What makes a better minibinder for a SipL SPOCS domain-containing protein

The target is a SipL SPOCS domain-containing protein from Bacillota.

Target sequence: MVEKGILTGFSFRESFITPLFIINTPVLLAEMNLRIDDAEDRVWLNGMVNWAVVAPEAAGTVDLLFEILRENTLIYSIAQSASYYPGGVLLLNAQLQHVDDNPLAGGGVIPAPVRYQLRVTPLSVPSGVQVATVSQTFVASELKATEL

Starting binder: SPPRLAFAVAKVEDADGKEVTAAFLIQIDGDEVEVLVANIDGKVHKAKKDLSAKAKLKDGGDEVELEISLKNDADKKKLKDDTKSIAKVYNIN

Every structure and binding outcome here is a computational prediction, not a measurement.

Step 1. Problem: Could Leu36Val cost the binder some of its grip on the target? Solution: No, the predicted grip stays about as before. Leu36, on the binder's third strand, only grazes the target's Ile17 and Pro19, and the shorter valine does the same. The starting sequence remains the working design.

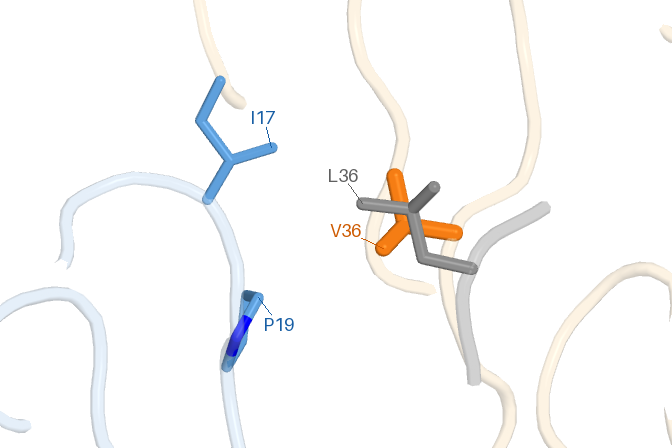
Leu36Val beside target Ile17 and Pro19, with the old side chain gray, the new one orange and target residues blue. In every panel, a dashed line is a polar contact in that particular model; the discussion ignores those that don't recur across predictions.

Step 2. Problem: True or false: the Ala23Ser variant would outperform the working design. Solution: False, the two are predicted to roughly tie. Ala23, on the second strand, rests against the target's Phe21 and Gln130. Serine keeps the Phe21 contact and trades packing on Gln130 for a hydrogen bond, apparently an even exchange. Alanine stays.

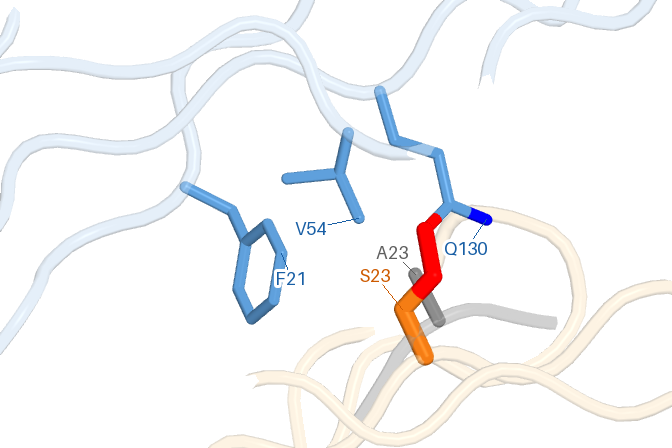
Ala23Ser with target Phe21, Val54 and Gln130.

Step 3. Problem: Is the Asn39Ile variant a stronger or weaker binder than the working design? Solution: Neither, it is predicted to be about on par, though its placement on the target is uncertain. Asn39, on the third strand, touches the target's Phe21 and Gln130 and hydrogen-bonds to the latter. Isoleucine's side chain cannot make that bond, but the tie says little about its worth. Asparagine stays.

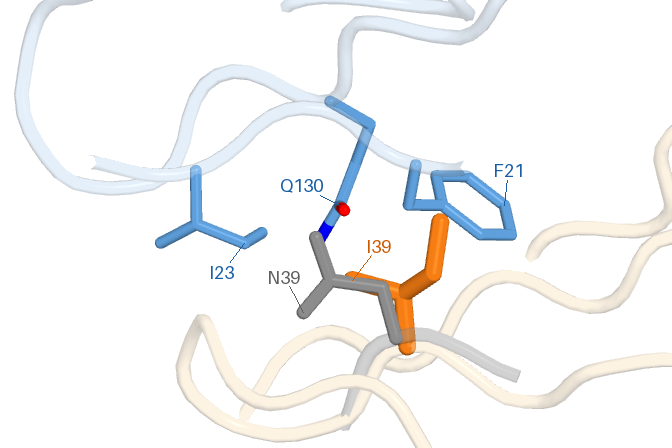
Asn39Ile overlaid on the earlier pose, with target Phe21, Ile23 and Gln130.

Step 4. Problem: If you tried Leu25Met and Val37Ile together, what would you anticipate for binding? Solution: A predicted improvement. On the second strand, Met25 packs against the target's Pro19 as leucine did. On the third, Ile37 keeps valine's contact with target Phe21 and also reaches Pro19. Fuller coverage of this hydrophobic loop may help, though neither mutation can be credited alone. Both enter the working design.

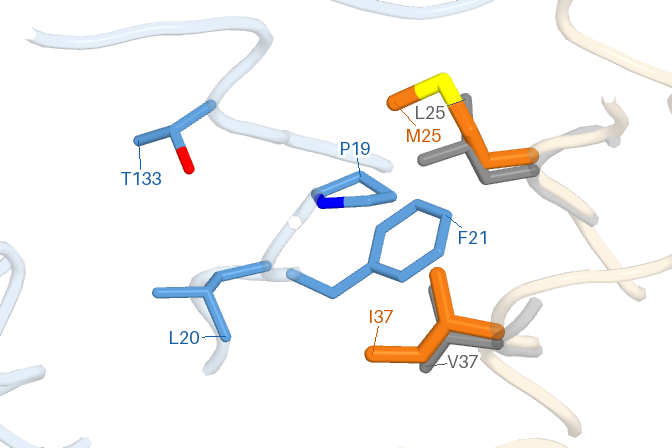
Leu25Met and Val37Ile with target Pro19, Leu20, Phe21 and Thr133.

Step 5. Problem: Claim: the Phe7Met variant and the working design bind about equally. True or false? Solution: False; the variant is predicted to bind far better. Phe7, on the first strand, lies against the target's Ala52, Val54, Val89 and Ala132. Methionine keeps Val54 and swaps the rest for Phe21 and Gln130. Meanwhile, binder Met25 gains target Phe21 and Ala132, and binder Val9 shifts from target Ala55 to Pro56. Replacing a rigid ring with a flexible chain may let the surfaces settle together better. Met7 is carried forward.

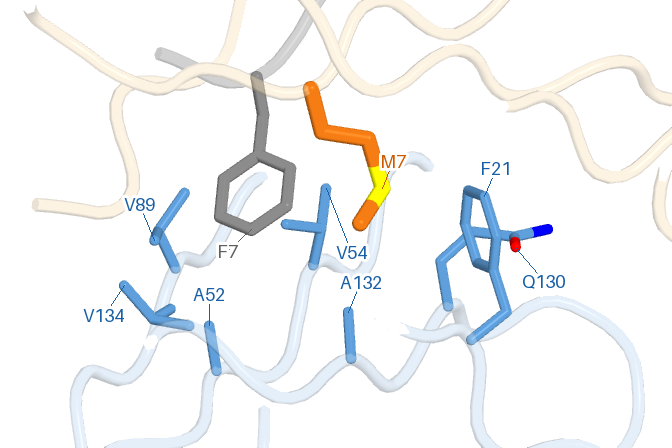
Phe7Met with target Phe21, Ala52, Val54, Val89, Gln130 and Ala132.

Step 6. Problem: Is Leu5Val with Ala23Asn something I'd regret ordering? Solution: Probably; predicted binding gets much worse. Leu5, on the first strand, contacts the target's Ile17, Pro19 and Val134, while Ala23 meets Phe21 and Gln130. The variant has no reliable pose. Valine may fall short, or asparagine may crowd its neighbors, but the effects cannot be separated. Neither is kept.

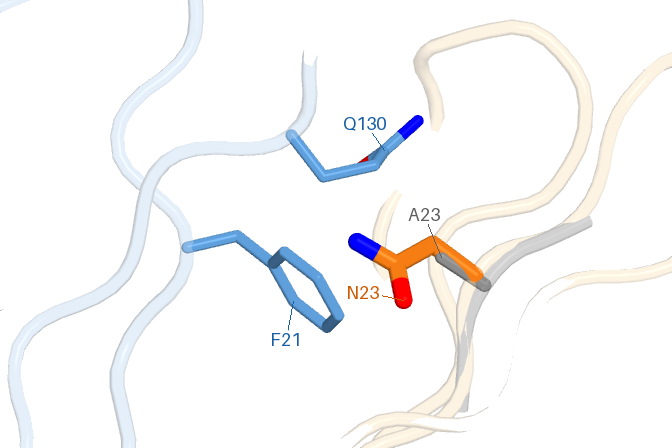
Ala23Asn overlaid on the earlier pose, with target Phe21 and Gln130.

Step 7. Problem: Could Tyr90Ile cost the binder some of its grip? Solution: Yes, the predicted grip loosens sharply. Tyr90, on the seventh strand, spans the target's Val54, Pro56 and Val89. With isoleucine, the binder cannot be placed with confidence. Both residues offer nonpolar surface, so the ring's breadth and reach probably matter. Tyrosine stays.

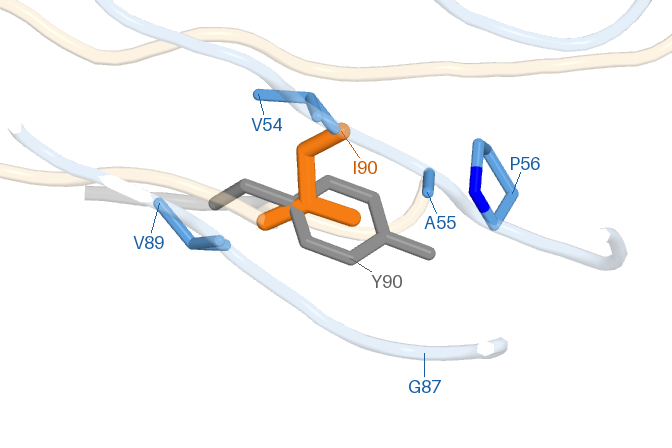
Tyr90Ile overlaid on the earlier pose, with target Val54, Pro56 and Val89.

Step 8. Problem: True or false: the Ala23Phe variant would outperform the working design. Solution: False, it is predicted to underperform badly. Alanine's lone methyl group already touches the target's Phe21 and Gln130, so there is probably no room for a ring. No dependable pose emerges, and the mutation is dropped.

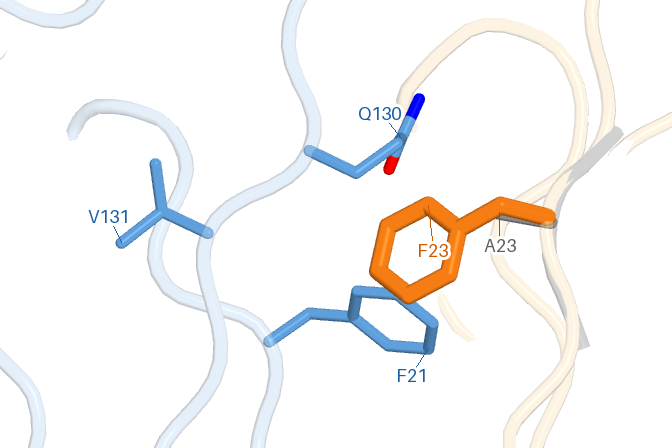
Ala23Phe overlaid on the earlier pose, with target Phe21, Gln130 and Val131.

Step 9. Problem: Is the Ala23Pro variant a stronger or weaker binder than the working design? Solution: Much weaker in the prediction, with no clear docking position. Proline is fairly compact, but it restricts the backbone and lacks the amide hydrogen used in strand pairing. It may distort the strand that holds Ala23 against the target's Phe21 and Gln130. Alanine stays.

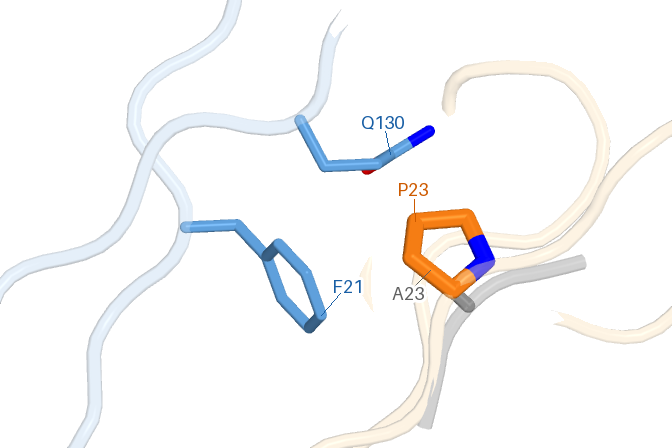
Ala23Pro overlaid on the earlier pose, with target Phe21 and Gln130.

Step 10. Problem: If you tried Leu36Arg with Asn93Ile, what would you anticipate? Solution: A steep predicted decline. Leu36 now packs against the target's Pro19, while Asn93, the binder's last residue, only brushes target Ile17 and Val134. Arginine's charge could be unwelcome beside a hydrophobic loop, but with two mutations and an unresolved pose, that is a guess. Both are discarded.

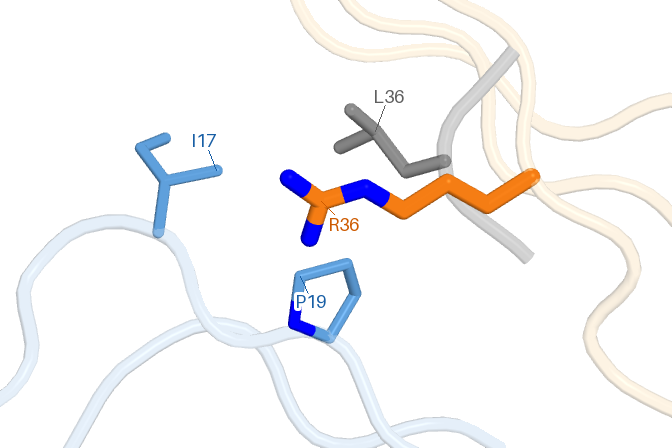
Leu36Arg overlaid on the earlier pose, with target Ile17 and Pro19.

Step 11. Problem: Claim: the Ala23Leu variant and the working design bind about equally. True or false? Solution: False; the variant is predicted to bind far worse and has no trustworthy pose. Leucine is hydrophobic and comfortable in a strand, so size is the likely obstacle where alanine meets the target's Phe21 and Gln130. The working design is unchanged.

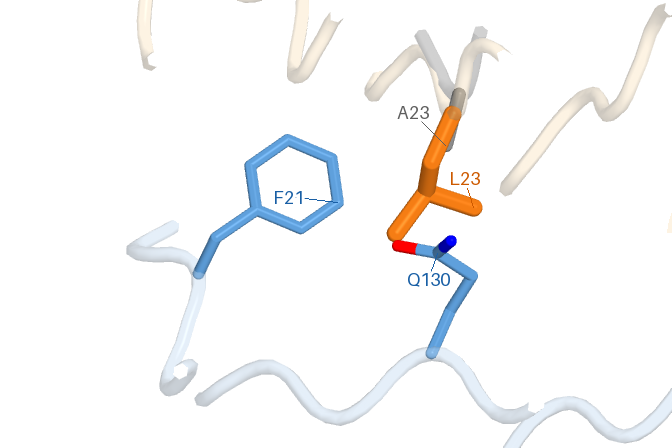
Ala23Leu overlaid on the earlier pose, with target Phe21 and Gln130.

Step 12. Problem: Would I regret ordering Ala23Ser in the current working design? Solution: Probably; predicted binding gets much worse. Serine again hydrogen-bonds to the target's Gln130, but this time loses alanine's packing on Phe21 as well as Gln130. The same mutation was neutral in step 2, before Met7, Met25 and Ile37 arrived, so the remodelled interface seems less tolerant of a hydroxyl here. Alanine stays.

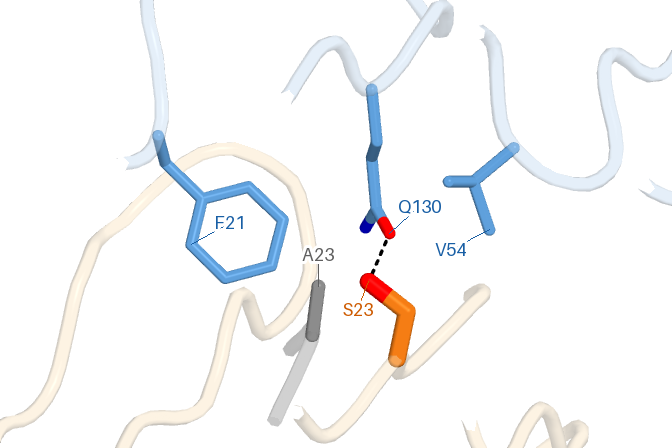
Ala23Ser with target Phe21, Val54 and Gln130.

Step 13. Problem: Could Val44Ser cost the binder some of its grip? Solution: No, the predicted grip tightens. On the fourth strand, valine and serine alike only skim the target's Phe21 and Ile23, so local contacts do not explain the gain. Elsewhere, binder Ile37 picks up target Leu20 and binder Ile92 picks up target Leu91, perhaps reflecting a small shift in seating. Ser44 joins the working design.

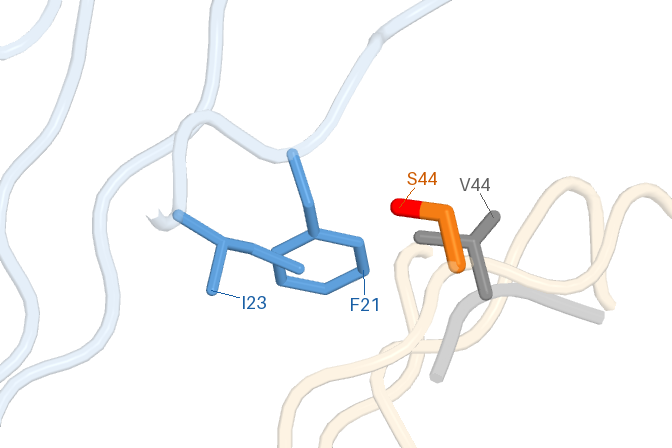
Val44Ser with target Phe21 and Ile23.

Step 14. Problem: True or false: the Ala38Leu variant would outperform the working design. Solution: False, it is predicted to fall far behind. Either residue at this third-strand position makes only glancing contact with the target's Phe21. However, the binder's neighboring Ile37 loses target Pro19 and Leu20, suggesting that the added bulk disturbs how the strand meets the loop. Ala38 stays.

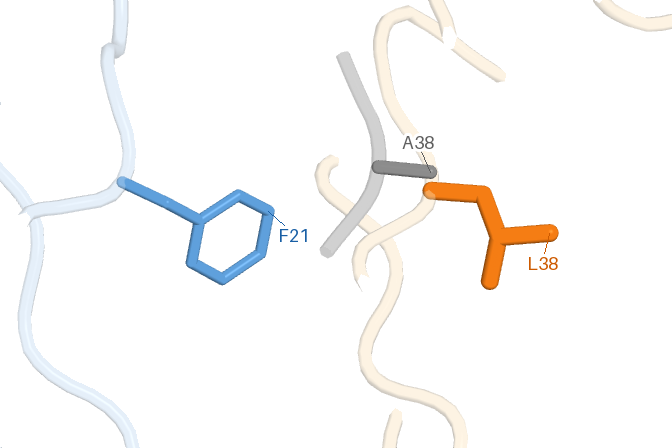
Ala38Leu with target Phe21.

Step 15. Problem: Is the variant with Leu5Lys and Met7Gln a stronger or weaker binder than the working design? Solution: Far weaker, by prediction. Leu5 contacts the target's Pro19 and Val134, and Met7 contacts Phe21, Val54 and Gln130. Burying a charge and an amide against this largely nonpolar surface is probably costly, though the pose is uncertain and the blame cannot be divided. Neither is kept.

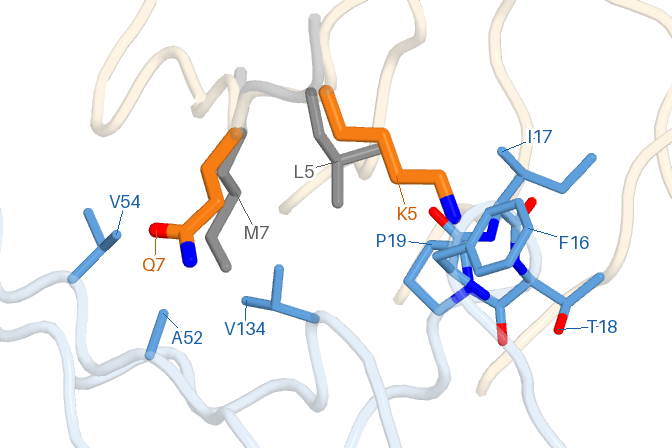
Leu5Lys and Met7Gln overlaid on the earlier pose, with target Ile17, Pro19, Val54 and Val134.

Step 16. Problem: If you tried Leu5Trp with Ala23Tyr, what would you anticipate? Solution: A large predicted decline, with no convincing pose. Big rings replace the leucine on the target's Pro19 and Val134 and the alanine on its Phe21 and Gln130. Given step 8, tyrosine alone could account for this, so tryptophan's own effect is unknown. Both are dropped.

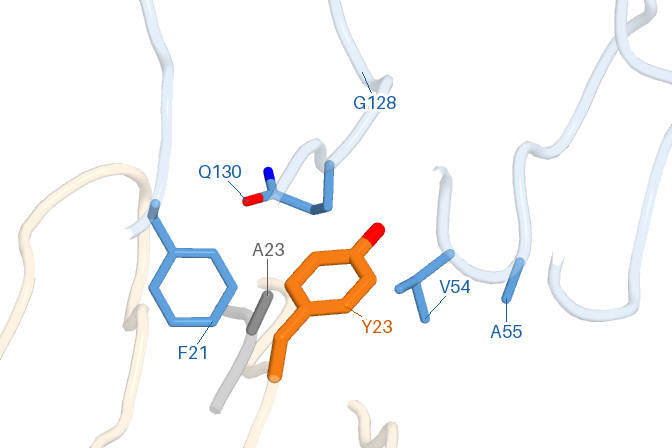
Ala23Tyr with target Phe21, Val54 and Gln130.

Step 17. Problem: Claim: the Asn93Gln variant and the working design bind about equally. True or false? Solution: True, they are predicted to be about equal. Asn93 now just grazes the target's Leu91, and the longer glutamine finds no lasting contact. This end of the chain seems to contribute little, and asparagine stays.

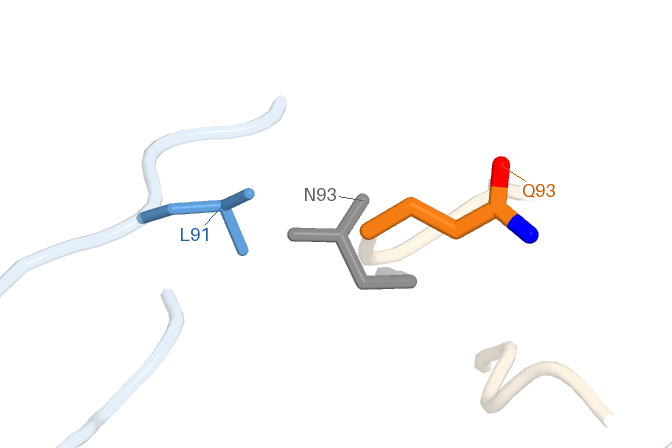
Asn93Gln with target Leu91.

Step 18. Problem: Is Met7Leu something I'd regret ordering? Solution: Probably; predicted binding gets much worse, and the pose becomes uncertain. Leucine is hydrophobic and similar in size to methionine, but it is branched and shorter. Together with step 5, this suggests that a slender, flexible chain best fits among the target's Phe21, Val54 and Gln130. Met7 stays.

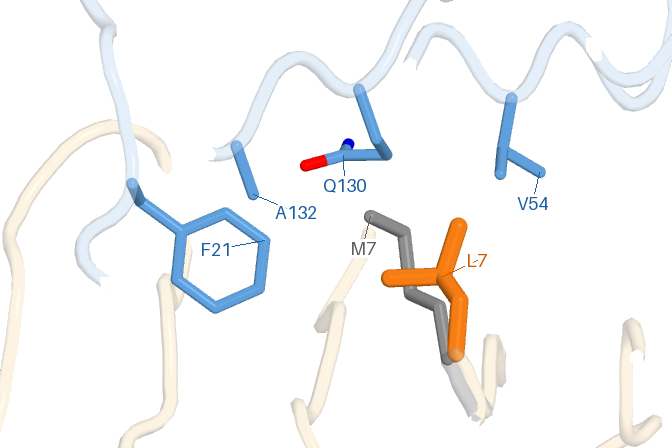
Met7Leu overlaid on the earlier pose, with target Phe21, Val54, Gln130 and Ala132.

The best design comes from step 13 and carries Phe7Met, Leu25Met, Val37Ile and Val44Ser. It is predicted to bind far better than the start, with a confidently modelled interface.

Final binder: SPPRLAMAVAKVEDADGKEVTAAFMIQIDGDEVEVLIANIDGKSHKAKKDLSAKAKLKDGGDEVELEISLKNDADKKKLKDDTKSIAKVYNIN

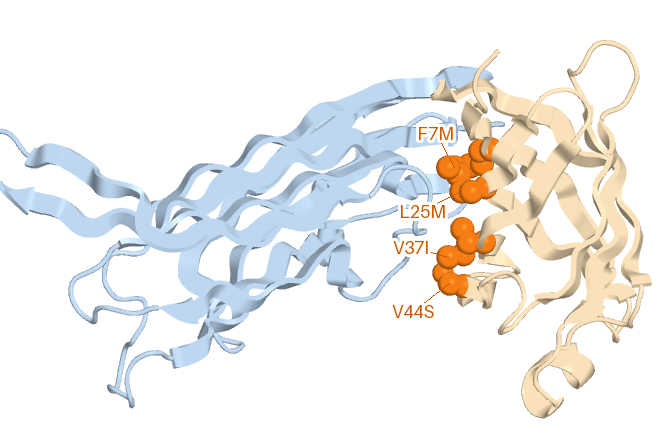
The whole final complex, with the target pale blue, the binder pale orange and side chains that differ from the start as orange spheres.

The predictions favor a binder that covers the target's Pro19, Leu20 and Phe21 loop and the adjoining strands with well-fitted hydrophobic side chains. Binder Met25, Leu36 and Ile37 cover the loop, and Leu5 bridges target Pro19 and Val134. Binder position 7 prefers methionine to phenylalanine or leucine. Position 90 prefers tyrosine's broad ring to isoleucine over target Val54, Pro56 and Val89, with binder Val9 and Ile92 adding nonpolar contacts.

Binder position 23, against target Phe21 and Gln130, does best as a small, nonpolar alanine. Binder Asn39 supplies a hydrogen bond to Gln130, of unproven value, and serine is favored over valine at peripheral position 44.

The predictions argue against bulk at binder positions 23 and 38, and against proline or, in the improved interface, serine at 23. More tentatively, since these mutations came in pairs, they also discourage charged or polar residues at binder positions 5, 7 and 36.